Student: How does a nanobody grip a helical surface where greasy side chains lie between charged and polar ones? The target is small ribosomal subunit protein uS15 from Cyanophyceae, or possibly one domain of it.

Target: MALLQERKLEIFSEYQKHPTDTGSSDVQVALLTERVNQLTTHLKLHPKDFSSRRSLLKIIGQRKRLLAYVRNQDRAHYKQLIQSLGVRG

Starting nanobody: QVQLVESGGGLVQPGGSLRLSCAASGSISSFALMGWYRQAPGEQRESVASMIGESFARYADSVKGRFTISRDNAKNTVALQMNSLKPEDTAVYYCHAKGWRGDRVVNYWGQGTQVTVSS

Computed backbone of the complex, before any changes:
Amino acid sequence: MALLQERKLEIFSEYQKHPTDTGSSDVQVALLTERVNQLTTHLKLHPKDFSSRRSLLKIIGQRKRLLAYVRNQDRAHYKQLIQSLGVRG
Amino acid sequence: QVQLVESGGGLVQPGGSLRLSCAASGSISSFALMGWYRQAPGEQRESVASMIGESFARYADSVKGRFTISRDNAKNTVALQMNSLKPEDTAVYYCHAKGWRGDRVVNYWGQGTQVTVSS
């Protein structure tokens, strides 16, 4: 069985040249946004899948906190990121 | 299953231009990120450019102003326009995509295309 957390850390390390780069936060927001979109689509087809609904709410909360961090670091960068991902839409 | 196929590599003189293209196939309507890495002989693979969503691009400092990444989400393609090429840009260039498959974050890689900048 692959270790999901270890795989995520390995993936971020390969993508990022520097661990403290704000680009790591951008990648995490993008991943969470893709997951939100997948779960939203799933729940349109399976509206009584309460386990997936709970997961969706958790992920939205995680993304909100990370986006607040990004905004606090660079507001112009934050605006470009959310526009690119369609988060405000 | 996702498959990435690169094209556009080749031999070019210093100062020249190349356009790399990468087509993604399979269940791929929702990649979080697509981009390009490169690896020169004896070096580590490094990020060259990446695009999050439809319009947010990032570039390595060594290529800023010379390279332009673009994405066509309708066709699931990503391209890298490389201008003002230098011998230091010589490397194998890899298409990269990142997204979820089930509960897992997955990186997808192409086979690579050689770019050689030489007189």

Tutor: It has to cover the hydrocarbon without leaving polar groups buried and unpaired. In the starting model, the binder's A32 in CDR1 rests on target A30, L31 and E34. CDR2 reaches target D26, H77 and S84, while CDR3 covers target L31 and R35. Numbering runs sequentially along each chain, without an antibody scheme. Every structure and binding outcome here is computed, not measured.

Student: Each variant is compared with the template, the best design so far. What does W100Y do in CDR3?

Tutor: Predicted affinity decreases sharply. The binder's tryptophan lies against target K8, L31, E34 and R35 and hydrogen-bonds to the L31 backbone. The tyrosine variant has no reliable pose, but a smaller ring probably cannot reproduce the indole's combination of broad surface and well-placed donor.

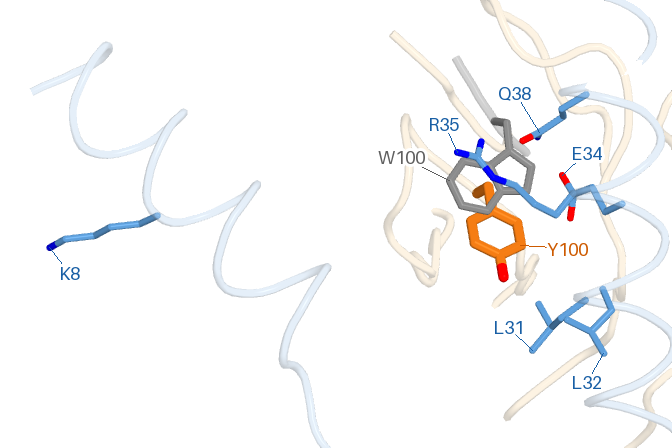
W100Y near target K8, L31, E34 and R35, with the old side chain gray, the new one orange and target residues blue. Here and below, any dashes link polar atoms that lie close in one sampled model; the text counts only contacts that most of the models share.

Student: And N107R, further along CDR3?

Tutor: Predicted binding is much weaker. The binder's asparagine has no lasting contact with the target, and the arginine variant cannot be placed with confidence, so contacts leave this unexplained.

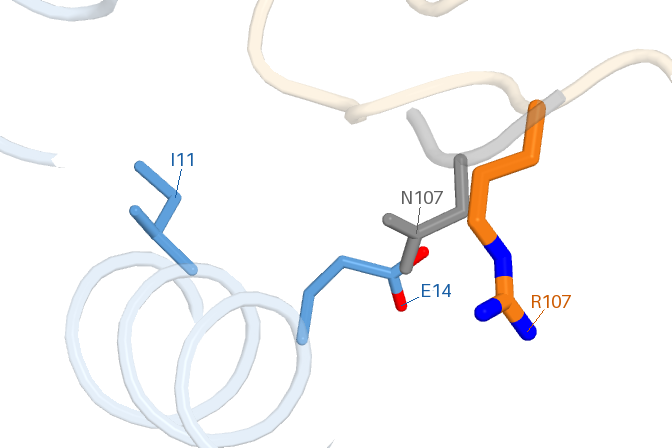
N107R with target I11 and E14.

Student: What about S55H/W100Y?

Tutor: The pair is expected to reduce affinity, and its pose is uncertain. The binder's S55, in CDR2, only grazes target S84. Since W100Y is already unfavorable alone, this says little about histidine.

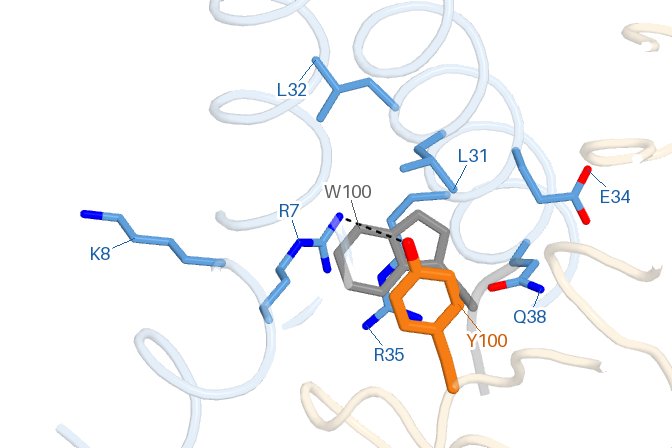
The W100Y swap of S55H/W100Y, with target K8, L31, E34 and R35.

Student: How does G99M/N107M fare?

Tutor: Predicted affinity decreases, with no dependable pose. The binder's G99 brushes target L31 and E34, whereas N107 makes no steady contact. Methionine might crowd the glycine's spot, but the two swaps cannot be separated.

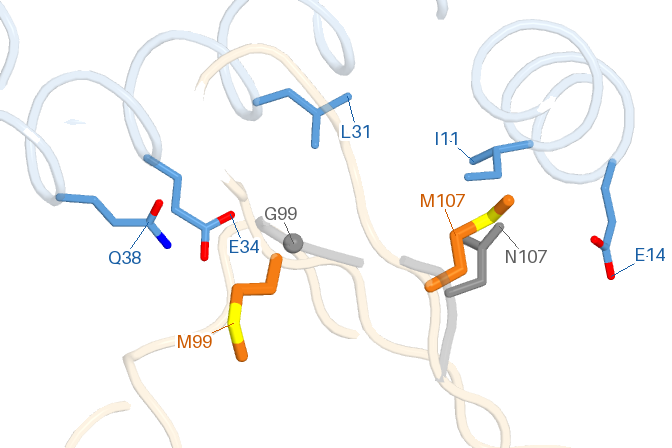
G99M/N107M laid onto the template's pose, with target I11, E14, L31 and E34.

Student: A32S adds a hydroxyl in CDR1. What follows?

Tutor: Predicted binding is weaker. The binder's alanine nestles against target A30, L31 and E34, with its backbone hydrogen-bonded to E34. The serine variant's pose is unresolved; plausibly, a hydroxyl gives up water here without finding a partner.

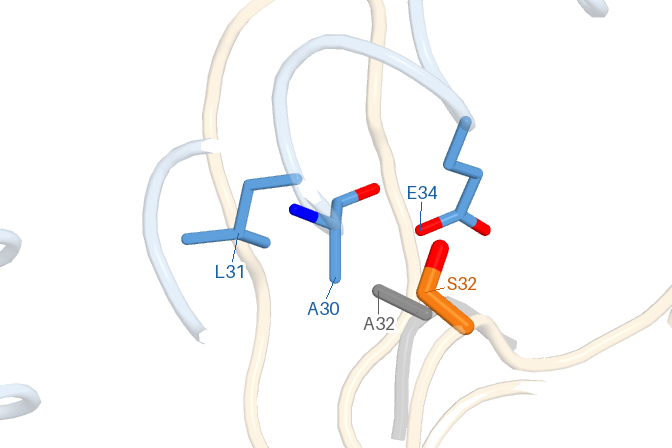
A32S laid onto the template's pose, with target A30, L31 and E34.

Student: What happens with L33V/N107D?

Tutor: Predicted affinity increases, and this becomes the template. The binder's L33 hardly reaches target V27, whereas valine sits against it, perhaps because the shorter, branched side chain fits better. D107, like asparagine, has no steady contact. Some packing is lost, from binder I52, R58 and W100 to target L85, G23 and L31 respectively. Neither swap can take the credit alone.

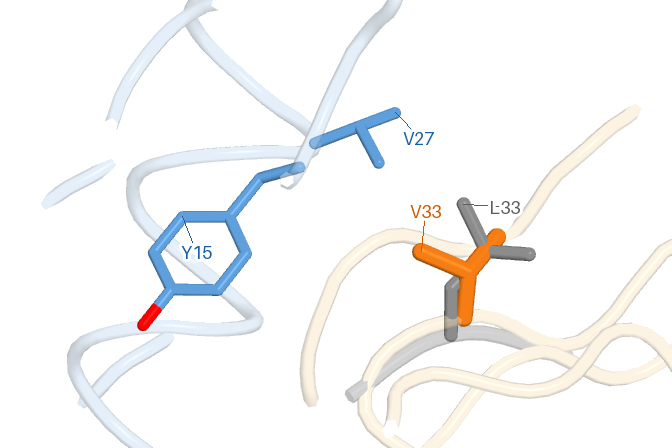
The L33V swap of L33V/N107D, with target Y15 and V27.

Student: And S30G in CDR1?

Tutor: Predicted binding is essentially unchanged, so the template stays. Serine and glycine both just skim target E34, and the binder's W100 regains its packing on target L31. The serine side chain seems to contribute little here.

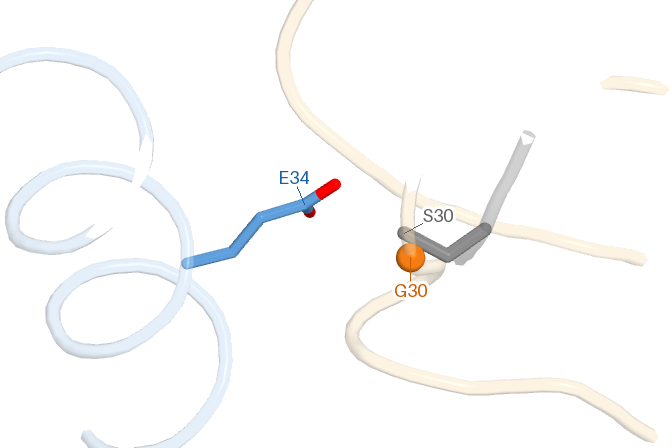
S30G beside target E34.

Student: What does S55F do?

Tutor: Predicted affinity stays about level, and the swap is not kept. The binder's backbone hydrogen bond to target S84 persists, and the ring adds contact with target Q83 and S84. Covering those polar residues apparently earns little.

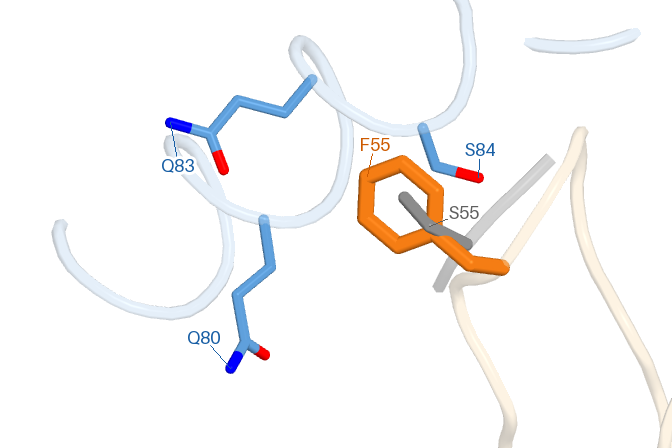
S55F with target Q80, Q83 and S84.

Student: How about D103Q in CDR3?

Tutor: It is expected to leave affinity much the same, so aspartate stays. The binder's salt bridge to target R35 becomes a neutral hydrogen bond, suggesting that the charge pairing is dispensable.

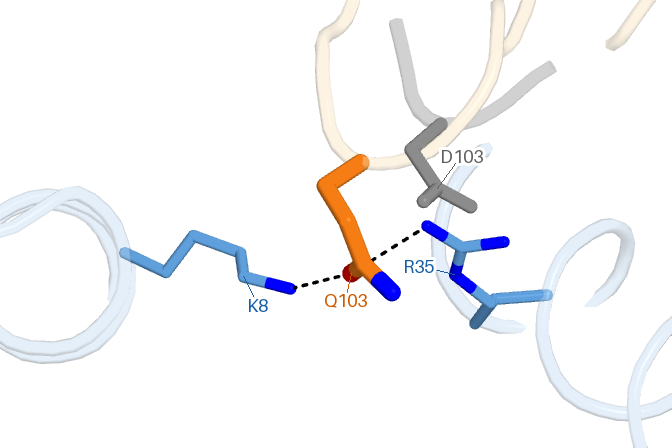
D103Q with target K8 and R35.

Student: And G99Y/W100H?

Tutor: Predicted binding is far weaker, and no trustworthy pose emerges. In the template, the binder's G99 lightly touches target L31 and E34, while W100 bonds to the L31 backbone and covers E34 and R35. Added bulk at one position, a smaller ring at the other, or both could be responsible.

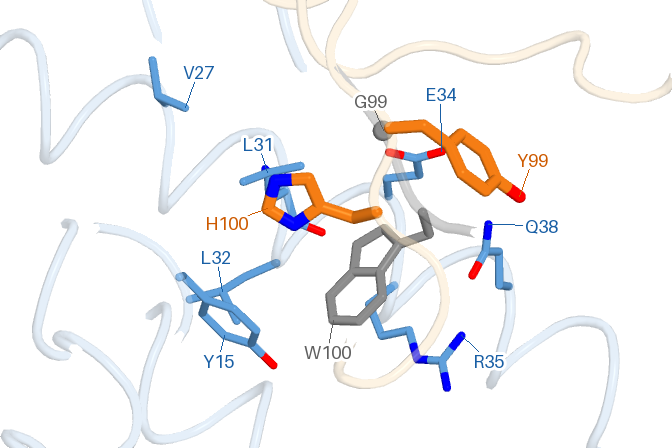
G99Y/W100H laid onto the template's pose, with target V27, L31, E34 and R35.

Student: What comes of G53M in CDR2?

Tutor: Predicted affinity decreases. The binder's glycine makes only glancing contact with target S84 and L85. Methionine packs against target A30 and L85, and binder F56 and W100 gain contacts too. However, the backbones of binder I52 and E54 lose their hydrogen bonds to target S84. The new side chain probably props the loop away from the helix.

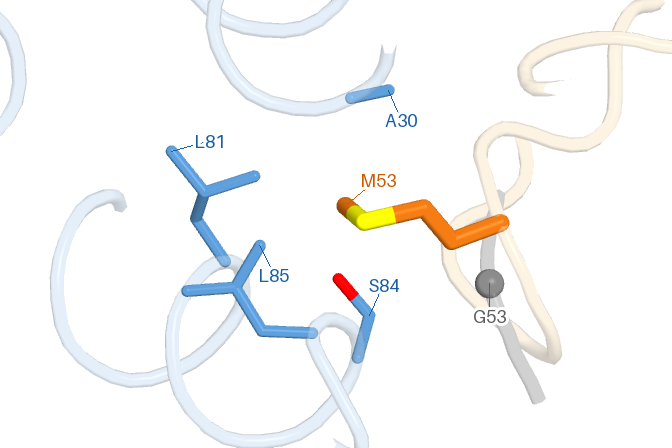
G53M among target A30, L81, S84 and L85.

Student: What about F56S, in the same loop?

Tutor: That is expected to reduce affinity. The binder's phenylalanine lies on target H77 and Q80, and its backbone bonds to S84; serine barely reaches S84. The pose moves, and binder I52, E54 and S55 lose backbone bonds to that target residue as well. A sizeable side chain here seems to brace the loop.

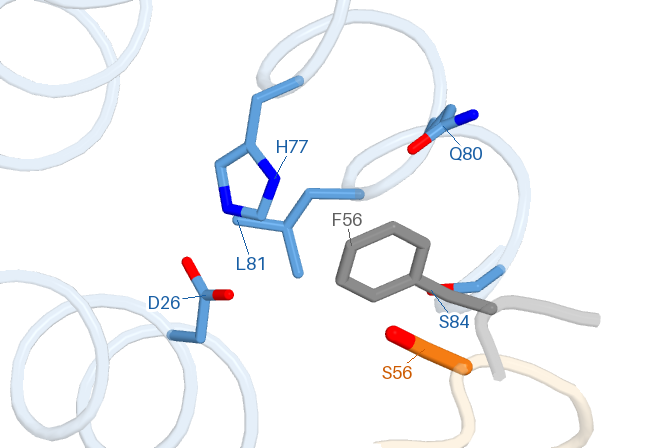
F56S with target H77, Q80, L81 and S84.

Student: E54K reverses a charge. With what result?

Tutor: Predicted binding is stronger, and K54 joins the template. Both residues make the same hydrogen bonds from the binder's backbone to target S84, including one to its backbone, so contacts do not explain the gain. Longer-range attraction or the loop's shape might contribute.

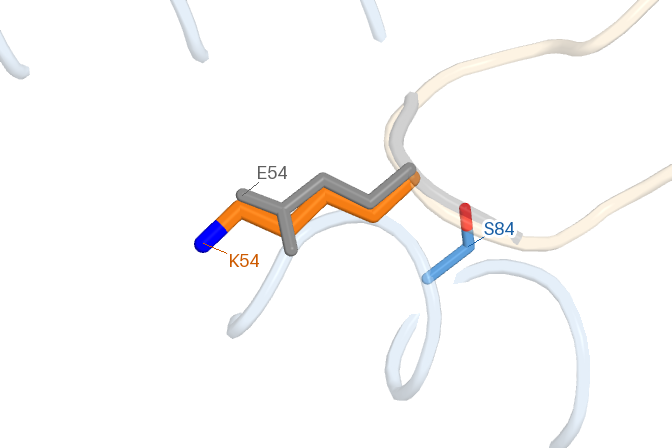
E54K beside target S84.

Student: And F56L?

Tutor: This swap is expected to enhance affinity, and it is carried forward. The binder's leucine keeps the packing on target H77 and L81 and the backbone bond to S84, giving up only Q80. Taken with serine, this suggests that the position needs hydrophobic bulk, with leucine fitting more comfortably than a flat ring.

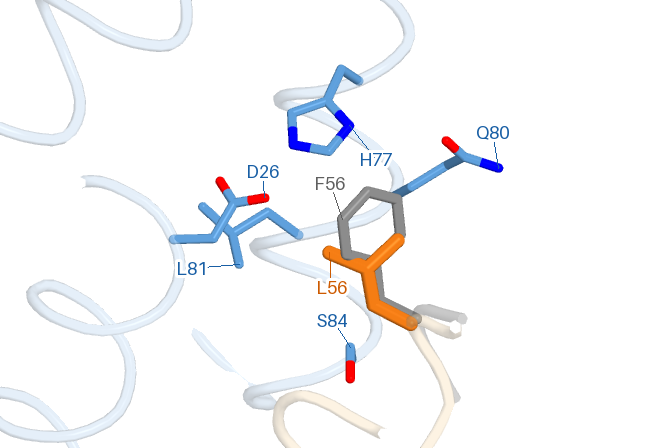
F56L with target H77, Q80, L81 and S84.

Student: How does S30R/I52R turn out?

Tutor: Predicted affinity decreases greatly, and the pose is left in doubt. In this template, the binder's S30 hydrogen-bonds to target E34, while I52 packs on D26 and bonds through its backbone to S84. Arginine could pair with those acids in principle, but it is long and costly to bury. Either swap might be the cause.

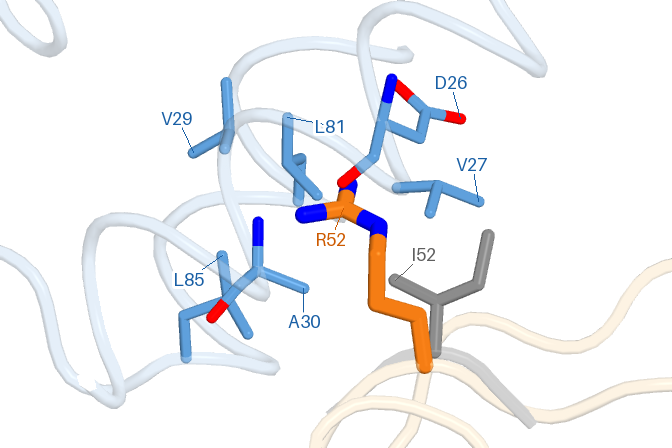
The I52R swap of S30R/I52R laid onto the template's pose, with target D26, V27, A30 and L85.

Student: What does A32E do?

Tutor: It is expected to reduce affinity severely. The binder's alanine sits on target A30 and L31, and the glutamate variant yields no convincing pose. A carboxylate would presumably be squeezed against hydrocarbon and repelled by target E34. As with serine, the spot seems to suit a small nonpolar group.

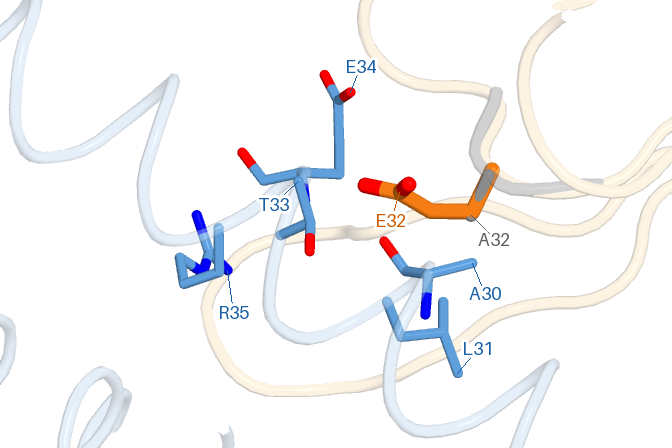
A32E laid onto the template's pose, with target A30, L31 and E34.

Student: And K54L/D103Q?

Tutor: Predicted binding is weaker. Leucine preserves the binder's backbone bonds to target S84. The binder's D103, now resting on target L4, gives way to a glutamine that only grazes R35. D103Q was neutral on an earlier template, which points toward the lost lysine, but its contacts differed then, so that remains an inference.

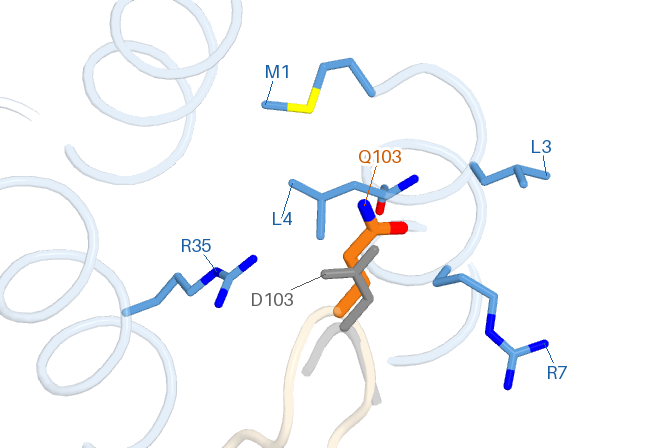
The D103Q swap of K54L/D103Q, with target L4, R7 and R35.

Student: What about R58Y in CDR2?

Tutor: Predicted affinity hardly moves, and arginine is retained. The binder's R58 leans on target G23, whereas tyrosine hydrogen-bonds to target D26 and H77. The two arrangements appear to be an even trade.

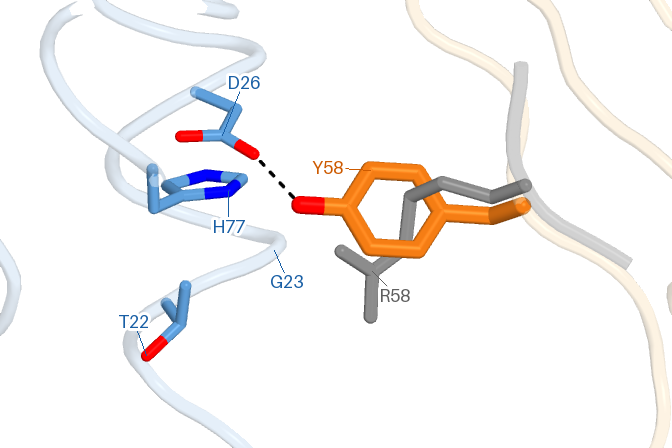
R58Y with target G23, D26 and H77.

Student: And G53I?

Tutor: Predicted binding is much weaker. Where the binder's glycine scarcely meets target S84 and L85, isoleucine presses on both, plus A30 and L81. Yet binder I52 and K54 lose their backbone bonds to S84. As with methionine, extra packing apparently cannot repay the disruption, and branching near the backbone may make it harder to accommodate.

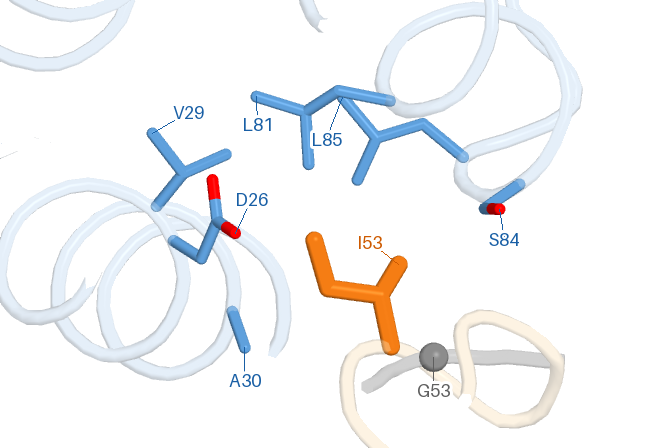
G53I among target A30, L81, S84 and L85.

Student: Which design comes out best overall?

Tutor: The one carrying L33V/E54K/F56L/N107D. Its predicted binding is far stronger than that of the starting nanobody, though the modelled interface is only moderately confident.

Final nanobody: QVQLVESGGGLVQPGGSLRLSCAASGSISSFAVMGWYRQAPGEQRESVASMIGKSLARYADSVKGRFTISRDNAKNTVALQMNSLKPEDTAVYYCHAKGWRGDRVVDYWGQGTQVTVSS

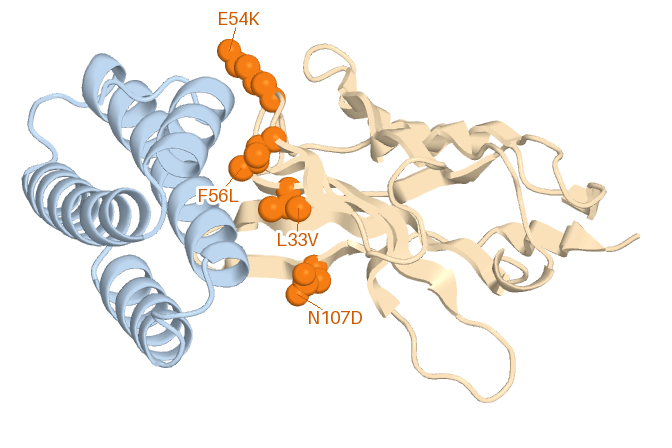
The final complex, with the target pale blue, the binder pale orange and the side chains that differ from the start as orange spheres.

Student: So what does this target want from a binder?

Tutor: The predictions favor cover for the patch around target V27, A30 and L31. The binder supplies a small nonpolar A32, with V33, K98 and V105 packing nearby. Tryptophan is preferred at binder position 100, where it spans target K8, I11, F12, E34 and R35 and bonds to the L31 backbone.

They also favor a CDR2 whose backbone lies close against target S84. That means glycine at binder position 53, lysine at 54, and leucine at 56 against target H77 and L81. Valine at 33 and aspartate at 107 are supported only as a pair. Binder positions 30, 55, 58 and 103 each tolerate the swap tried there alone.

On these predictions, avoid polar or charged side chains at binder position 32, smaller rings at 100, serine at 56 and arginine at 107. Avoid bulk at 53 too, where added packing comes at the cost of backbone hydrogen bonds.